# Side chains at the interface of a CheY minibinder

The target was the bacterial response receiver CheY associated with MCPs of class 36H.

Target sequence: MNNKVMIIDDNEYIRESIEILFRAKRINVLTASGGEECLHHLEAGFRGVLLMDIMMPEMDGWDTIRQMVARGLYEGNTILMLTAMGEPDGRMEEIQKYVTDYLTKPFNPTALLEAVEYYHQLLVSGSTDVRQ

Starting minibinder: MTEMERKLDEATEAFLEEFNIKRFADLTPDEVYEAMIEFFETNPDVPEELGLDELSDDDLEQFLFELLQQLLRINKELRRAR

All structures and effects described here are computed predictions, and none has been checked by experiment.

## Helix 5 and helix 3

The first step, D58E+E66L+L68V, brought a large predicted loss of affinity. On binder helix 5, D58 had made a backbone hydrogen bond to target N108, E66 had grazed target P106, and L68 had rested against target S17. The variant could not be placed reliably, so the cause was unclear. The starting design remained the reference, the best design so far and the basis for the next step.

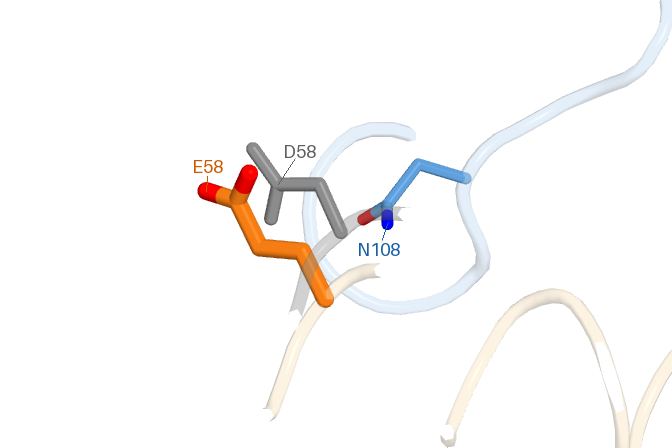
D58E near target N108, with the old side chain in gray, the new one in orange and the target in blue. In every panel, a dashed line is a polar contact in that particular model; the text follows the consensus of the predictions, so the two can differ.

With P29W+Y33I+Q62S, predicted binding was much weaker. On helix 3, P29 had brushed target I20 while Y33 covered I20 and L21; on helix 5, Q62 had met target P106. Reshaping these side chains may have spoiled the fit against nonpolar surface, but no dependable complex emerged to show it.

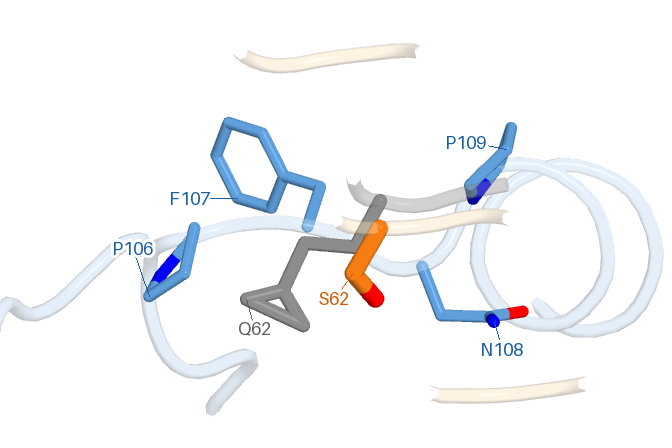
Q62S beside target P106, F107, N108 and P109.

R73F was expected to reduce affinity and was dropped. Both arginine and phenylalanine lay against target Y13, so the contacts did not explain the loss. Placing one aromatic ring beside another was no guarantee of a better interface.

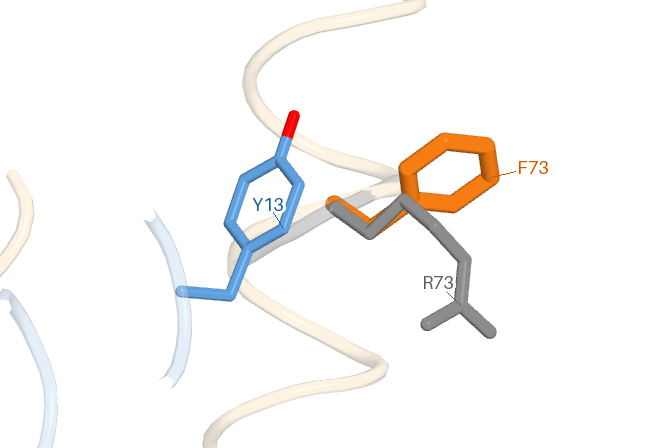
R73F next to target Y13.

Predicted affinity fell sharply with F65Y+L68F+K76N. Binder F65 had sat among target S17, I18, L21, F107 and P109, with L68 also on S17, while K76 formed a salt bridge to target E12. The step added bulk at the center and removed a charge at the edge. Either could have mattered, and the variant had no trustworthy placement.

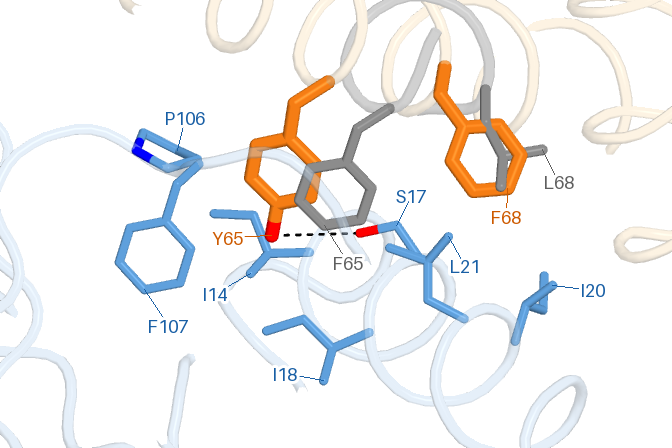
F65Y+L68F among target I14, S17, I18, I20, L21, P106 and F107.

## The target's P106 to N108 loop

Q62T was predicted to be helpful and became the reference. Glutamine had contacted target P106, whereas threonine reached F107 as well, and binder Q69 gained a hydrogen bond to target S17. The short, branched side chain probably let helix 5 settle more snugly against the loop.

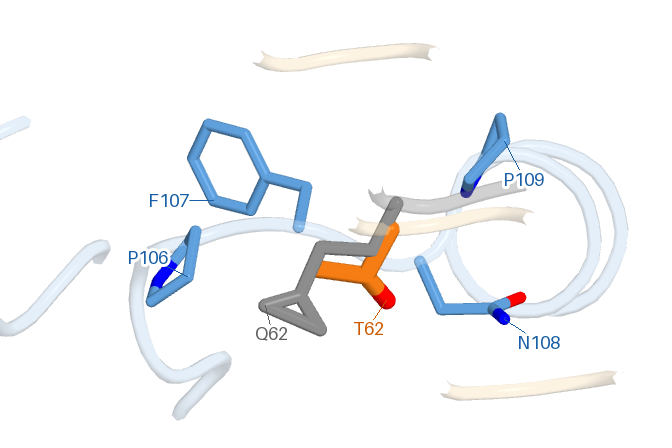
Q62T facing target P106, F107, N108 and P109.

## The acidic edge around target Y13

E66S+R73Q+K76R left predicted affinity about the same and was not kept. Binder R76 formed salt bridges with target E12 and E16, where lysine had bridged only to E12, and Q73 preserved the contact with target Y13. Meanwhile, S66 retained little of glutamate's contact with target P106, and binder Q69 lost touch with Y13.

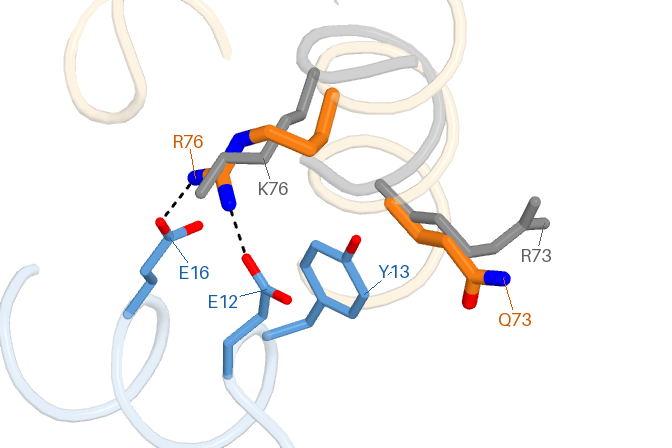
R73Q+K76R with target E12, Y13 and E16.

K76R alone was predicted to be harmless but no help, so the reference stood. Arginine's broad charged group again spanned target E12 and E16. The added salt bridge may have been worth little because charges at an interface's edge are already well served by water.

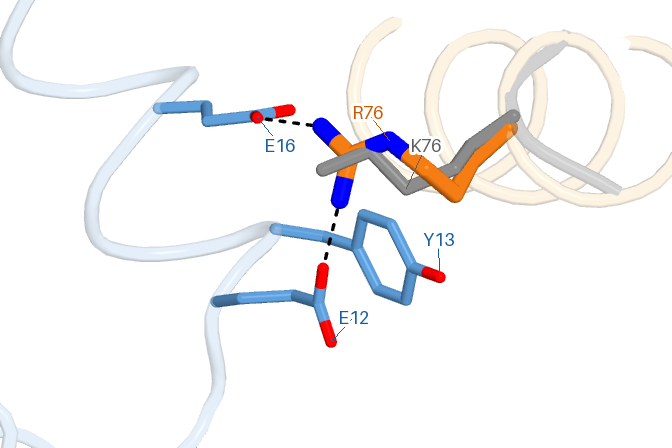
K76R near target E12, Y13 and E16.

## The hydrophobic center

P29F+F65L+E66D+L72V was expected to reduce affinity greatly. Binder P29 had only skimmed target E16 and I20, but F65 had filled the central pocket, E66 had met target P106, and L72 had lain across target E16, S17 and I20. Shortening those helix 5 side chains together may have removed too much packing, although no reliable bound structure was available to confirm it.

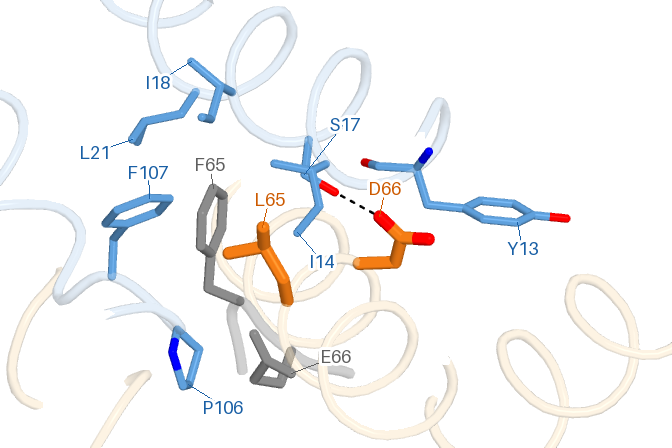
F65L+E66D with target Y13, I14, S17, I18, L21, P106 and F107.

On its own, F65L made little difference to predicted binding and was not adopted. Leucine held on to target F107 and P109 but gave up S17, I18 and L21, while binder T62 gained a hydrogen bond to the F107 backbone. The pocket apparently accepted a smaller nonpolar residue, so F65L alone could not explain the previous loss.

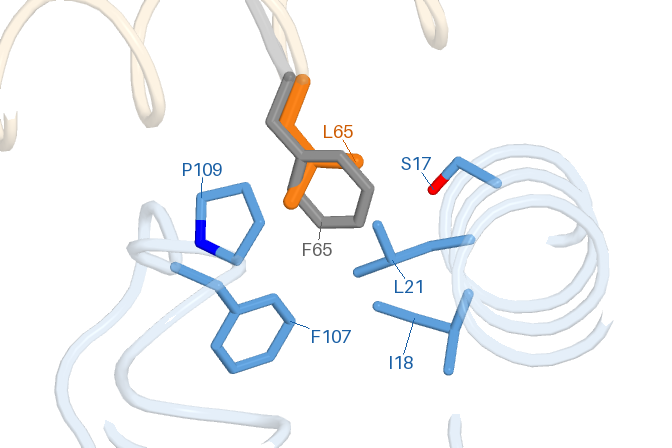
F65L among target S17, I18, L21, F107 and P109.

## Along helix 5

D58S+E66S+R80D gave a predicted gain, and all three substitutions entered the reference. Binder S58 kept the backbone hydrogen bond to target N108 and added another to the same residue, whose amide suits a small hydroxyl partner. S66 largely withdrew from target P106, and R80D gave up a salt bridge to target E12. The new hydrogen bond was a plausible source of the gain, but no variant isolated it.

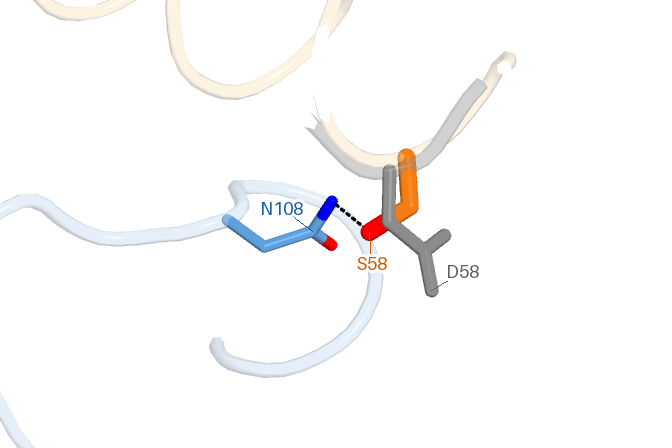
D58S beside target N108.

Predicted binding was far weaker after S58P+T62S+L72I+R73K. Proline retained only the backbone bond to target N108, and S62 traded packing on target P106 and F107 for hydrogen bonds to the loop. I72 contacted target Y13 in place of I20, while K73 stayed on Y13. Losing the hydroxyl at 58 or the nonpolar contacts could have been responsible.

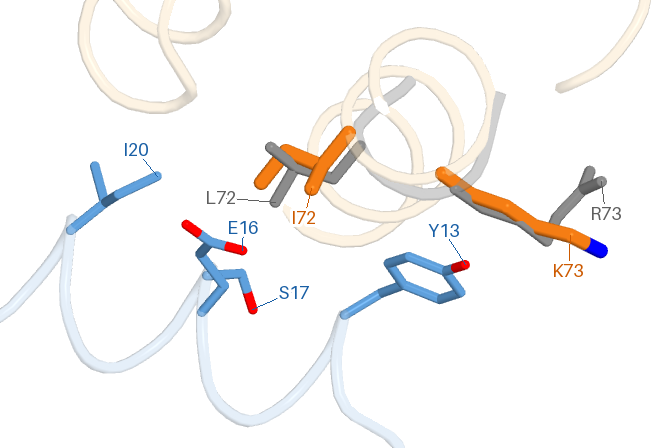
L72I+R73K against target Y13, E16, S17 and I20.

F65Y was predicted to be very harmful. Tyrosine kept most of phenylalanine's contacts and even made a hydrogen bond to target S17, but it lost target I18. Since leucine had also lost I18 without penalty, the likelier problem was the hydroxyl, which added length and polarity in a largely greasy pocket.

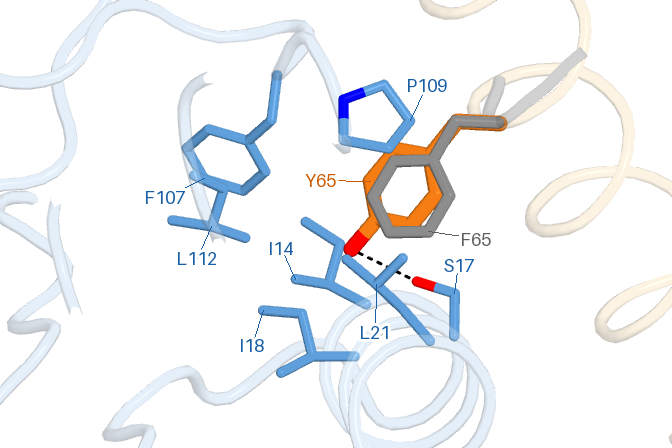
F65Y surrounded by target I14, S17, I18, L21, F107, P109 and L112.

D30G+F65Y+R73A+K76Y produced a large predicted loss. Y65 sat as before and A73 still touched target Y13, but the salt bridges from D30 to target R23 and from K76 to target E12 disappeared. Binder T62, L68 and L72 also lost packing. New polar links, from T62 to target N108 and R79 to target E16, did not compensate. With F65Y present, the cost of the other substitutions could not be judged.

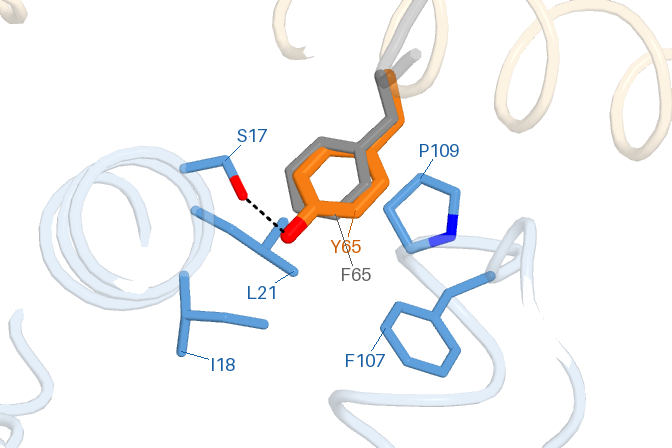
F65Y with target S17, I18, L21, F107 and P109.

## The periphery and the polar contacts

Predicted affinity was essentially unchanged by E17A, which was left out. This position on binder helix 1 made no lasting contact with the target as either glutamate or alanine.

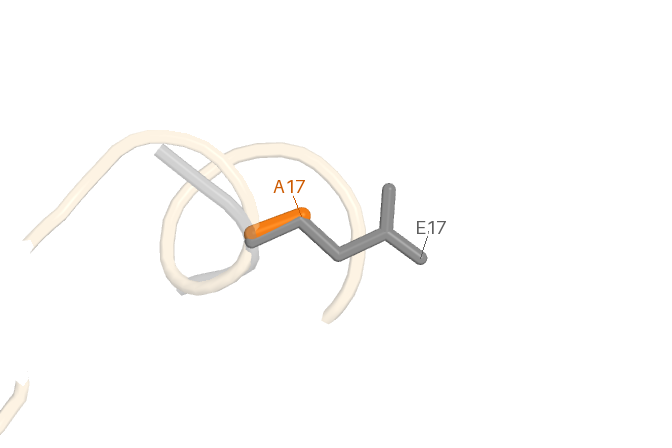
E17A on the binder, with no target residue near enough to draw.

Y33D+E61S+T62S+Q69N decreased predicted affinity steeply. Binder E61 had hydrogen-bonded to target N108 and T110, and Q69 to target S17, while Y33 leaned on target I20 and T62 on the loop. The shorter replacements may have fallen out of reach, and aspartate is a poor partner for isoleucine. Both explanations remained guesses, as the binder's position was uncertain.

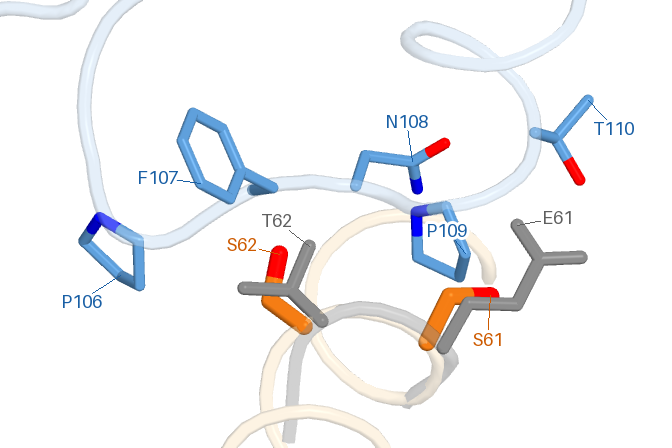
E61S+T62S, laid onto the reference's pose, near target P106, F107, N108, P109 and T110.

Y33N+L60F+R73Q+K76R was expected to enhance affinity and became the reference. Like the residues they replaced, N33 touched target I20, Q73 and R76 touched target Y13, and R76 paired with target E12. Position 60 stayed clear of the target. Binder T62 gained a hydrogen bond to target N108, hinting at a subtle change in seating, but no single substitution could take the credit.

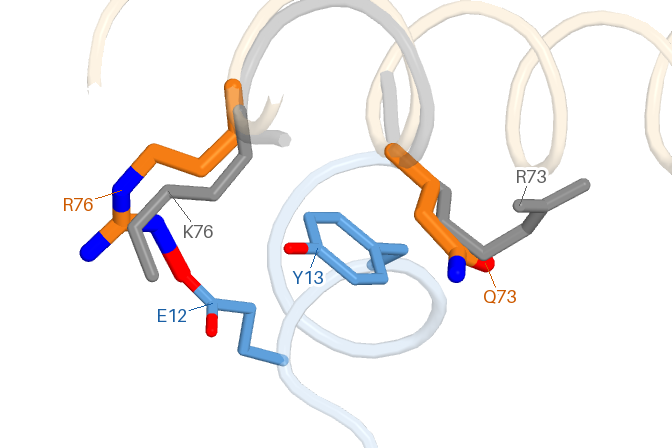
R73Q+K76R alongside target E12 and Y13.

P47V was predicted to be neutral and was not carried forward. Neither residue at this helix 4 position engaged the target steadily. The hydrogen bond from binder T62 to target N108 vanished, suggesting that it was not the main reason for the preceding gain.

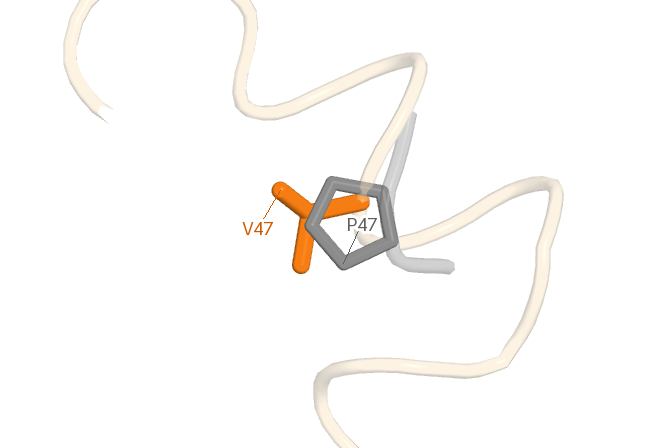
P47V on the binder, with no target residue in drawing range.

## The whole interface

The best design combined Y33N+D58S+L60F+Q62T+E66S+R73Q+K76R+R80D. Its predicted binding was far stronger than the starting design's, and its interface was modelled with confidence.

Final sequence: MTEMERKLDEATEAFLEEFNIKRFADLTPDEVNEAMIEFFETNPDVPEELGLDELSDSDFETFLFSLLQQLLQINRELRDAR

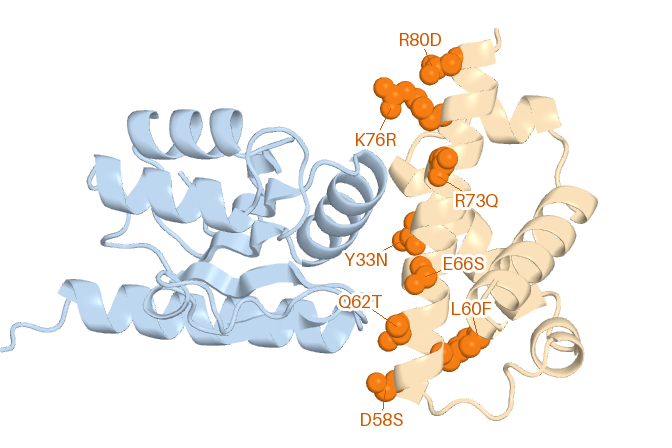
The final complex, with the target in pale blue, the binder in pale orange and side chains that differ from the start as orange spheres.

The predictions favored a nonpolar center on binder helix 5. Position 65 took phenylalanine, or leucine about equally well, against target F107 and P109. Leucines at 68 and 72 covered the target helix around S17, and every step that changed them fared poorly, though always with other substitutions present.

At the target's loop, the favored residues were compact and polar. Threonine at binder position 62 had the clearest support, accompanied by S58 and the longer E61 bonding to target N108. Elsewhere the best design kept Q69 on target S17, D30 opposite target R23, and a positive charge at 76, lysine or arginine, opposite target E12. Asparagine at 33 and glutamine at 73 were acceptable against target I20 and Y13, respectively.

The predictions argued against tyrosine at 65, phenylalanine at 73, and shortening several central side chains at once. An added hydrogen bond or salt bridge was not enough by itself to promise a gain.